Q: Which surface of the target does this binder cover? The target is amino-acid N-acetyltransferase from Pseudomonadota, possibly a single domain of it: MHLRSAVATDLAAIEALLKANELPTAGVAEHLSHFVVAVGPSGTIACGGVEYYAEFALMRSIVVARDARGRGLGDTIIAHLLAACRTRAVRSVALLTTTAEHYFAGQGFAPVARNEVPPPLLASSQFRGVCPASAITMLKVLMVDARPPRPTPS

The starting design is a 67-residue minibinder: MSEVEEIVELIREFLKENGEEKRLEALEQPYEESKESGDDSDLRITLEEFLKELFENFGMEEWLKRR

Predicted starting complex, target first:
């Protein structure tokens, strides 16, 4: 089975998978059109999603079922979610994590303080009490404004 | 020219003709990373998403027919 965009009938399975992994479900329904799922023989085995706010995005709800881990699904979901952000010209992507800081650092995310979070992202319920106070915010820059000068090509 | 480079150039041509050339900035990071690592898998995923968006919402399929 391959990764696909979530549809309305995926909501219950996504929420069940999140609950089983102690992740918040608030906001999933509102942003479901920006979620992806991986479906295996036994149902939904992985998911992840994005909330878009101006030129910024919040990547959220990335989970792989325990018996499906170790097969690169998490990396694949992140690659697809980042690709979706890039097609929308998102400049930076944030996420909140309690347990996966090292993993996301390997994906190019870096911790930021709360006052360094791009302000449009603060509209997300994830920053307004849904995520635990122990969650850290990490940020990945997708588009760099400055580039060195180049000779004019012919 | 590699298949990936051909796809990038096709996207560039389409975006330029449709006044959306700024969108190419989003490809810079994955393109540079693929050159540095020799692994273009993330770039290919990004190009696939770009093509889907351009076909579904920007009329690229019709543009290709009349090129």
């Amino acid at each position: 089975m391959h990764l696909r965009s979530a549809v309305a009938t995926d909501l219950a399975a996504i929420e069940a998978l999140l609950k089983a992994n102690e992740l918040p479900t608030a906001g999933v329904a509102e942003h479901l059109s920006h979620f992806v799922v991986a479906v295996g023989p036994s149902g939904t085995i992985a998911c992840g999603g994005v909330e878009y706010y101006a030129e910024f995005a919040l990547m959220r709800s990335i989970v792989v079922a325990r018996d499906a881990r170790g097969r690169g699904l998490g990396d694949t979901i992140i690659a697809h979610l980042l690709a979706a952000c890039r097609t929308r010209a998102v400049r930076s992507v944030a996420l909140l994590t309690t347990t996966a800081e090292h993993y996301f650092a390997g994906q190019g995310f870096a911790p930021v303080a709360r006052n360094e979070v791009p302000p449009p992202l603060l509209a997300s319920s994830q920053f307004r009490g849904v995520c635990p106070a122990s969650a850290i915010t990490m940020l990945k820059v997708l588009m760099v404004d400055a580039r060195p000068p180049r000779p004019t090509p012919s | 020219m590699s298949e990936v480079e051909e796809i990038v150039e096709l996207i560039r041509e389409f975006l330029k003709e449709n006044g959306e050339e700024k969108r190419l900035e989003a490809l810079e990071q994955p393109y540079e990373e693929s050159k540095e690592s020799g692994d273009d898998s993330d770039l290919r995923i990004t190009l696939e998403e770009f093509l889907k968006e351009l076909f579904e919402n920007f009329g690229m399929e019709e543009w290709l027919k009349r090129r």

A: Binder helices 2 and 3 cover one face of a target helix, including A79, H80, A83, R86 and T87, and a neighboring strand and loop around V141 to M143. All the complexes are computer models, and every outcome is a prediction drawn from them, not a measurement.

Q: What does the binder mutation E49->V do in helix 3?

A: E49 rests against target A83. The mutation is predicted to be neutral and is not kept. Valine touches target A83 and A84, but binder T46 loses target R86, perhaps offsetting the added nonpolar contact.

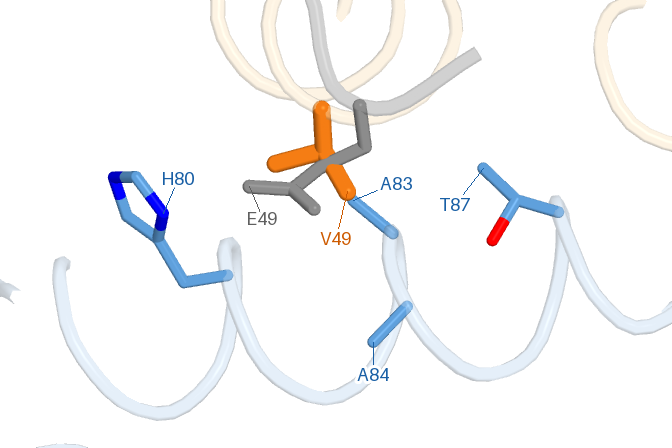
E49->V, with the old side chain gray, the new one orange, and target H80, A83, A84 and T87 blue. In every panel, a dashed line is a polar contact in that particular model; the text goes by what most predictions agree on, which may be fewer bonds.

Q: And E28->W, in helix 2?

A: E28 has no lasting contact with the target. The design greatly underperforms in silico, with no reliable placement of the binder. The contacts do not explain why.

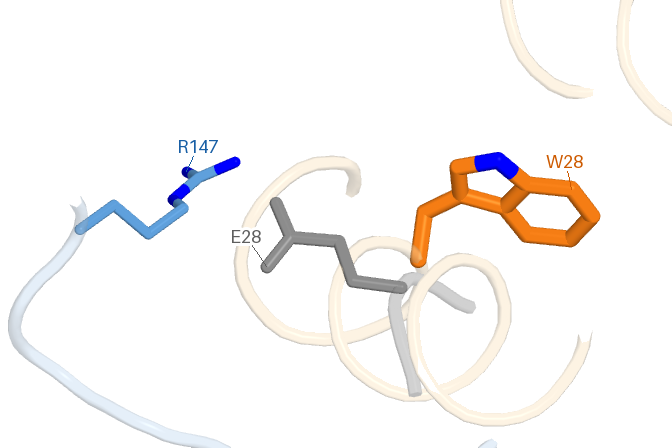
E28->W, shown with target R147.

Q: How about R12->K with P30->A?

A: R12, in helix 1, does not engage the target, while P30, in helix 2, lies against target R86. The pair is predicted to be strongly beneficial and becomes the best design so far. K12 stays uninvolved, and A30 keeps the contact. Binder E33 gains a salt bridge to target R86 as binder A26 and Q29 release it, and Q29 moves its hydrogen bond from the backbone of target V141 to that of V144. Removing proline plausibly regularizes the helix, though neither mutation is tested alone.

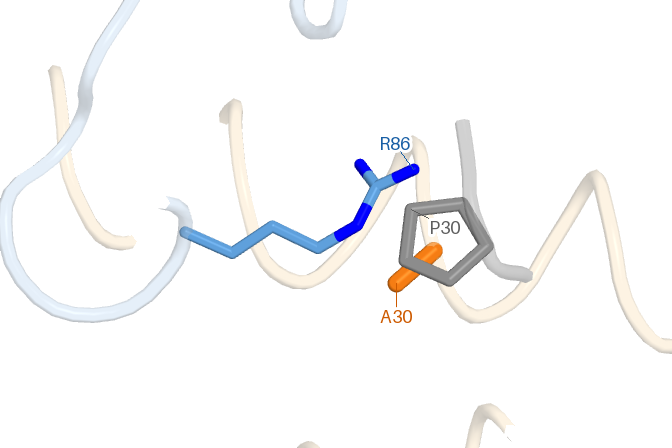
P30->A, shown with target R86.

Q: From there, what about R23->F with F50->T?

A: R23 hydrogen-bonds to the backbone of target T87, and F50 covers target R86 and T87. This is predicted to be strongly deleterious, leaving the binding position uncertain. Losing the hydrogen bond, the aromatic packing or both could be responsible.

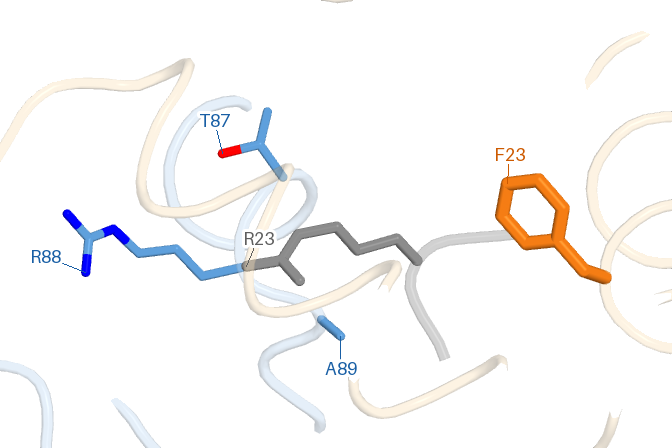
R23->F, with target T87, R88 and A89.

Q: What happens with D42->S and E49->I?

A: In helix 3, D42 grazes target A79 and E49 meets target A83. The design roughly ties in silico and is set aside. S42 makes no stable contact, while I49 spans target H80, A83, A84 and T87. Binder I45 shifts from target A79 and H80 to A83, and binder F50 loses target R86, so packing seems merely redistributed.

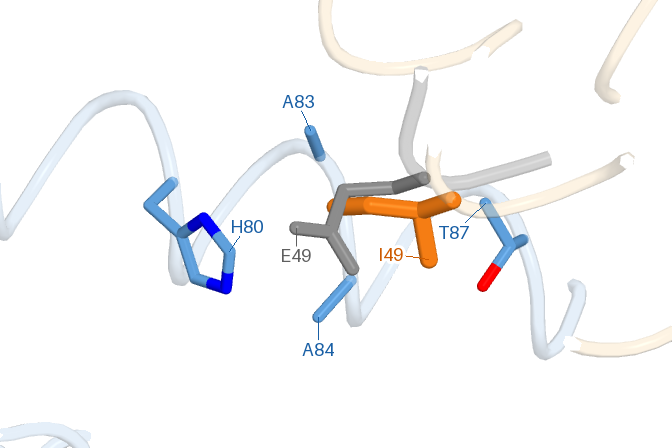
E49->I, with target H80, A83, A84 and T87.

Q: And R23->E with F50->W?

A: Both original residues contact target T87, and F50 also meets target R86. In silico, the design underperforms by a wide margin, with no dependable docking. Glutamate cannot donate arginine's hydrogen bond, and tryptophan may be too bulky.

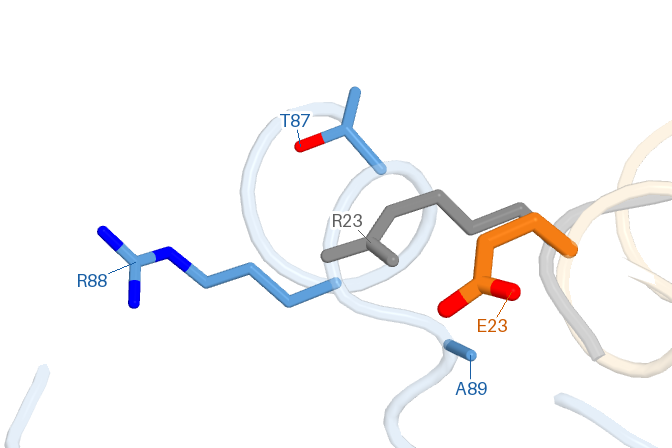
R23->E, with target T87, R88 and A89.

Q: What of E33->W with K52->V?

A: E33 forms the salt bridge to target R86, and K52 hydrogen-bonds to target S5. Replacing them is predicted to be highly deleterious. No clear complex emerges, possibly because neither hydrophobic replacement can reproduce those polar links.

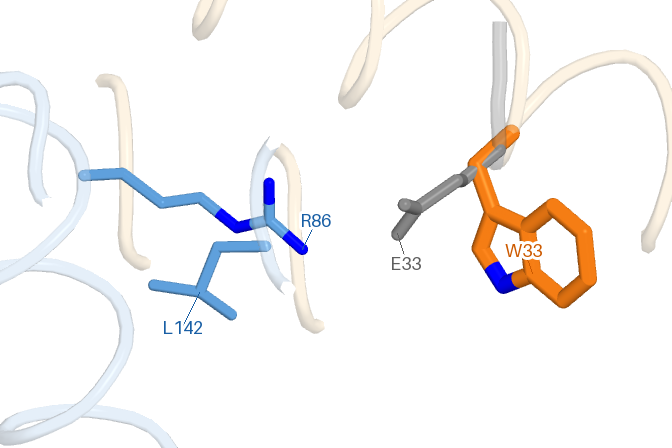
E33->W, with target R86 and L142.

Q: How do E25->L and T46->W fare?

A: E25 leans on target M143, and T46 on target R86. The design heavily underperforms in silico, and its placement is unresolved. Tryptophan may crowd the space that threonine fills against the target helix, although leucine could contribute.

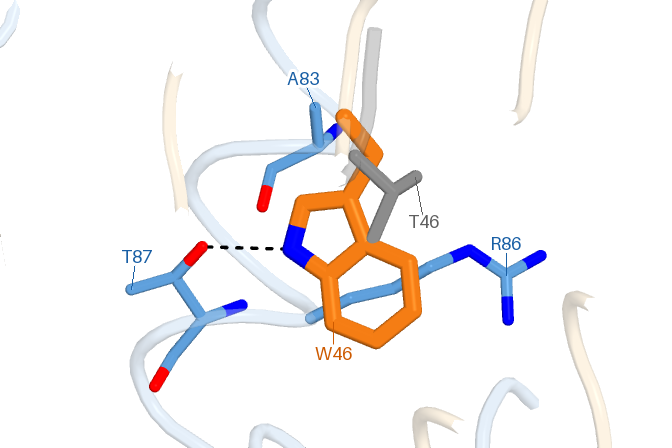
T46->W, with target A83, R86 and T87.

Q: And A26->G with K52->E?

A: A26 touches target M143, while K52 bonds to target S5. Together the mutations are predicted to be strongly deleterious. There is no trustworthy arrangement to inspect; reversing lysine's charge is one possible cause, but the effects are not separated.

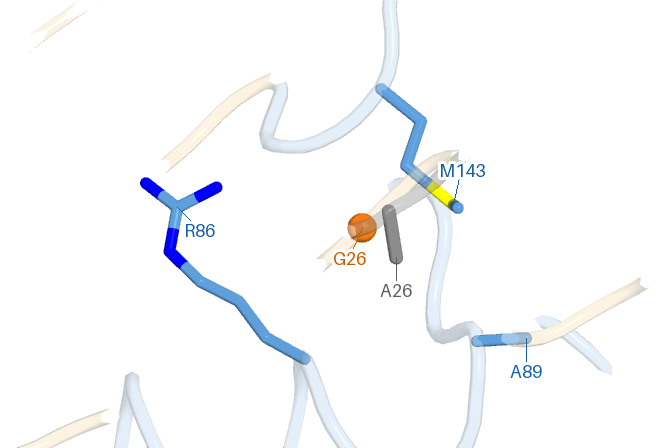
A26->G, with target R86, A89 and M143.

Q: What about Q29->Y with F50->E?

A: Q29 contacts target M143 and bonds to the backbone of V144; F50 lies over target R86 and T87. This design also underperforms greatly in silico, without a settled binding mode. Tyrosine may not fit glutamine's bonding geometry, and glutamate puts charge where a ring packs.

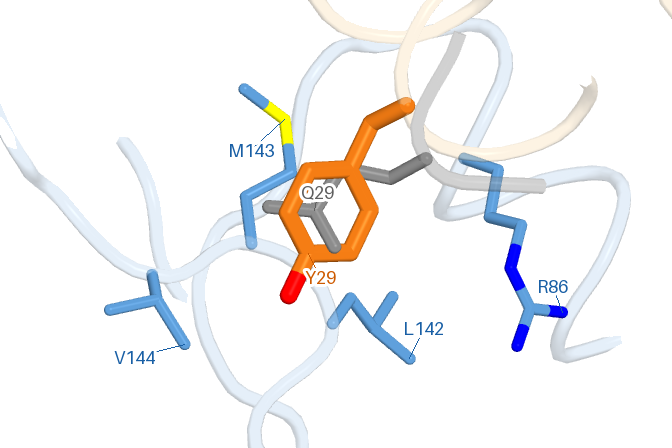
Q29->Y, with target R86, L142, M143 and V144.

Q: What does E53->Y do?

A: E53, in helix 3, only brushes target T87. The mutation is predicted to be beneficial and is carried forward. Tyrosine lies against target T87 and R88, although binder A26 loses target M143. The ring probably extends the packing along the target helix.

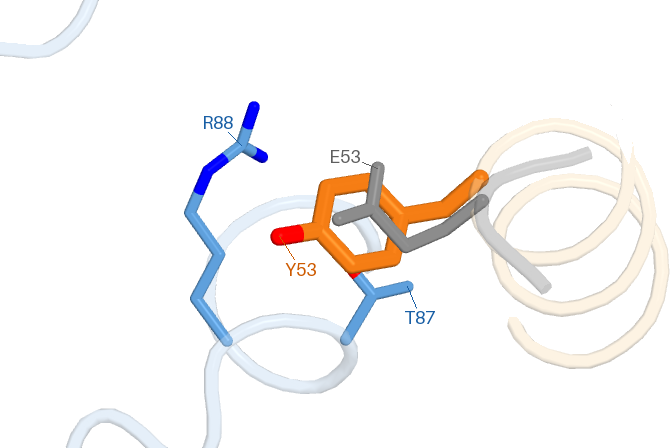
E53->Y, with target T87 and R88.

Q: What if A26->G and E49->V are now combined?

A: Here A26 skims target R86, A89 and M143, and E49 rests on target H80 and A83. The combination outperforms the best design so far in silico, so both stay. Valine keeps those contacts, and the G26 backbone hydrogen-bonds to target R86. Binder Q29 also bonds to R86, binder E25 bonds to the target V144 backbone, and binder K22 reaches target A89, while binder T46 loses R86. Glycine may let helix 2 settle closer, but neither mutation is isolated in this background.

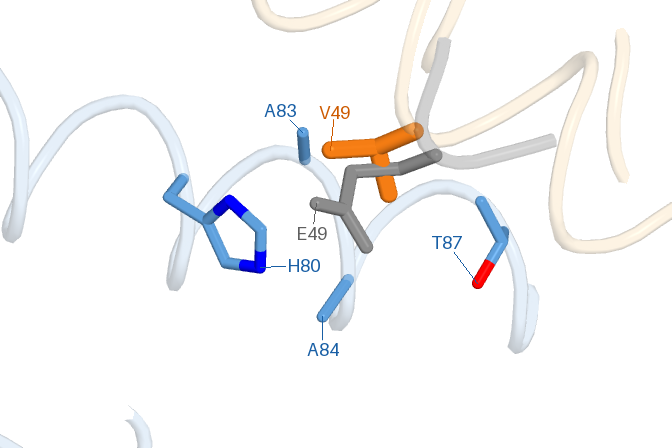
E49->V, with target H80, A83, A84 and T87.

Q: And G26->Q with S41->K?

A: G26 has that backbone bond to target R86; S41 has no regular partner on the target. The pair is predicted to be neutral and is not adopted. K41 stays free. Q26 keeps the bond, adds others to target R86 and the V90 backbone, and contacts target A89 and M143. However, binder E25 and Q29 lose their hydrogen bonds, suggesting an even trade.

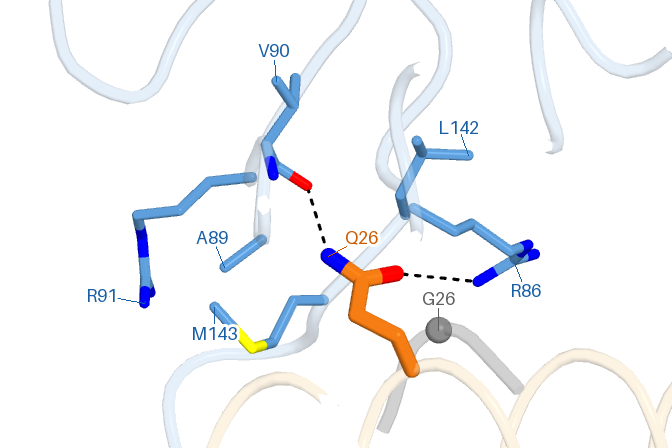
G26->Q, with target R86, A89, V90, R91, L142 and M143.

Q: How does K22->D fare?

A: K22, in helix 2, sits against target A89. The design underperforms in silico. Aspartate makes only glancing contact with target A89 and M143, probably being too short to pack as lysine does; charge may matter too.

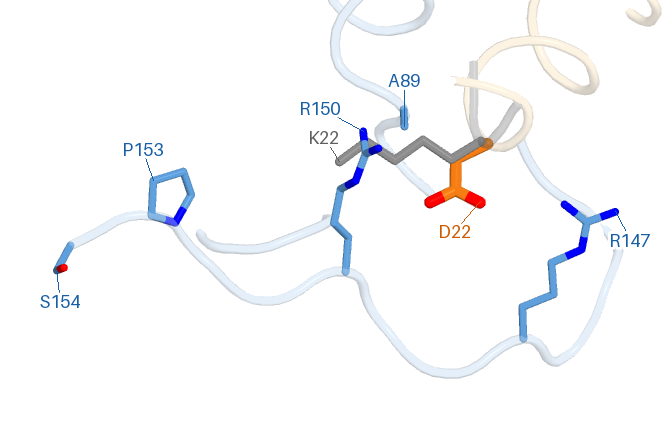
K22->D, with target A89, R147, R150, P153 and S154.

Q: What about E25->R with F50->Y?

A: E25 touches target M143 and V144, bonding to the latter's backbone, and F50 covers target R86 and T87. The change is predicted to be neutral, so the best design so far stands. R25 retains only M143, which binder K22 now also touches. Y50 preserves both contacts, suggesting that a similar ring fits.

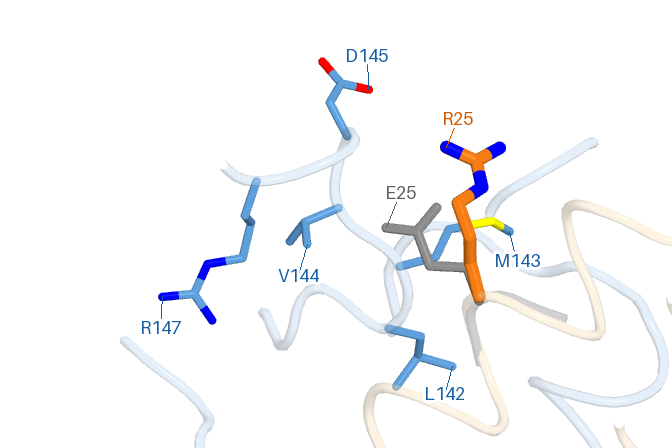
E25->R, with target L142, M143, V144, D145 and R147.

Q: And K22->E with F50->W?

A: K22 meets target A89, and F50 meets target R86 and T87. The pair is predicted to be severely deleterious, with no well-defined complex. Either the acidic side chain or the larger ring could be at fault.

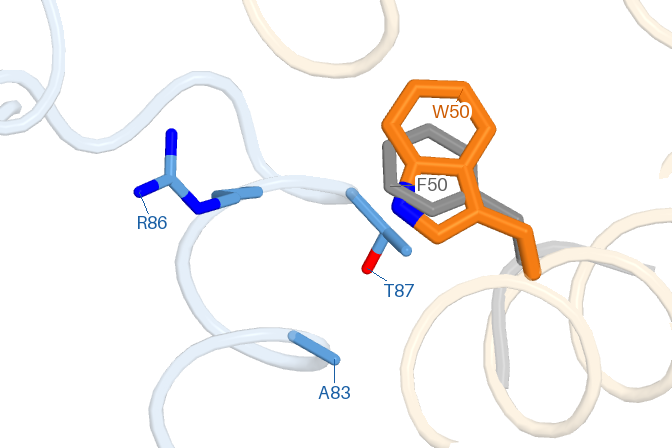
F50->W, with target A83, R86 and T87.

Q: What comes of E25->W with G26->D?

A: E25 holds target M143 and V144, while the G26 backbone bonds to target R86. The design underperforms sharply in silico and cannot be placed reliably. Added bulk at 25 or charge at 26 might disrupt helix 2's hydrogen bonds to the target.

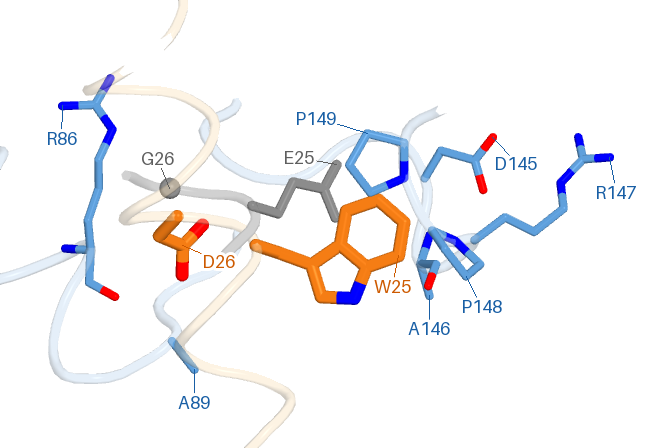
E25->W and G26->D, with target R86, A89 and D145 through P149.

Q: And E25->R with F50->W?

A: Again, E25 engages target M143 and V144, and F50 target R86 and T87. This is predicted to be strongly deleterious. W50 keeps its contacts, but R25 disengages and binder Q29 loses target R86, V141 and L142. Only position 50 differs from the neutral design with R25 and Y50, which implicates tryptophan; its size may displace helix 2.

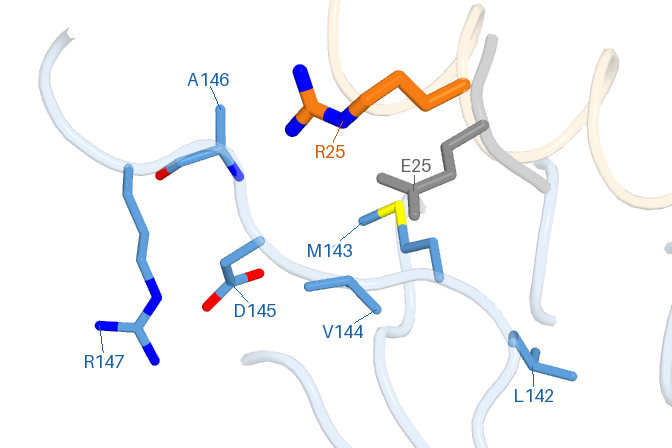
E25->R, with target L142 through R147.

Q: Which design is best overall?

A: The one carrying R12->K, A26->G, P30->A, E49->V and E53->Y, which greatly outperforms the start in silico and has a confidently modeled interface: MSEVEEIVELIKEFLKENGEEKRLEGLEQAYEESKESGDDSDLRITLEVFLKYLFENFGMEEWLKRR

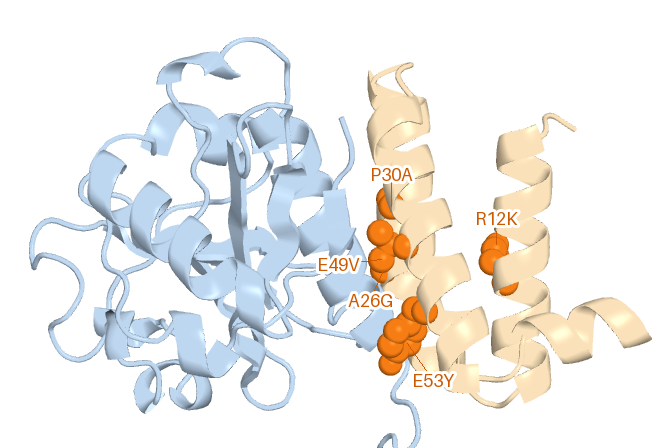
The final complex, with the target pale blue, the binder pale orange and side chains that differ from the start as orange spheres.

Q: So what does this target want from a binder?

A: The predictions favor surrounding target R86 with an acid at binder position 33, hydrogen bonds from Q29 and the backbone at 26, and alanine rather than proline at 30. They favor nonpolar cover for the target helix from binder I45, phenylalanine or tyrosine at 50, and tyrosine at 53, while 49 tolerates glutamate, valine or isoleucine. Binder R23, E25 and Q29 bond to the target backbone, and lysine suits 22.

The clearest things to avoid in the binder are tryptophan at 28 or 50 and aspartate at 22. Designs replacing R23, Q29, E33, T46 or K52 also fare poorly, though always with a second mutation that may share the blame.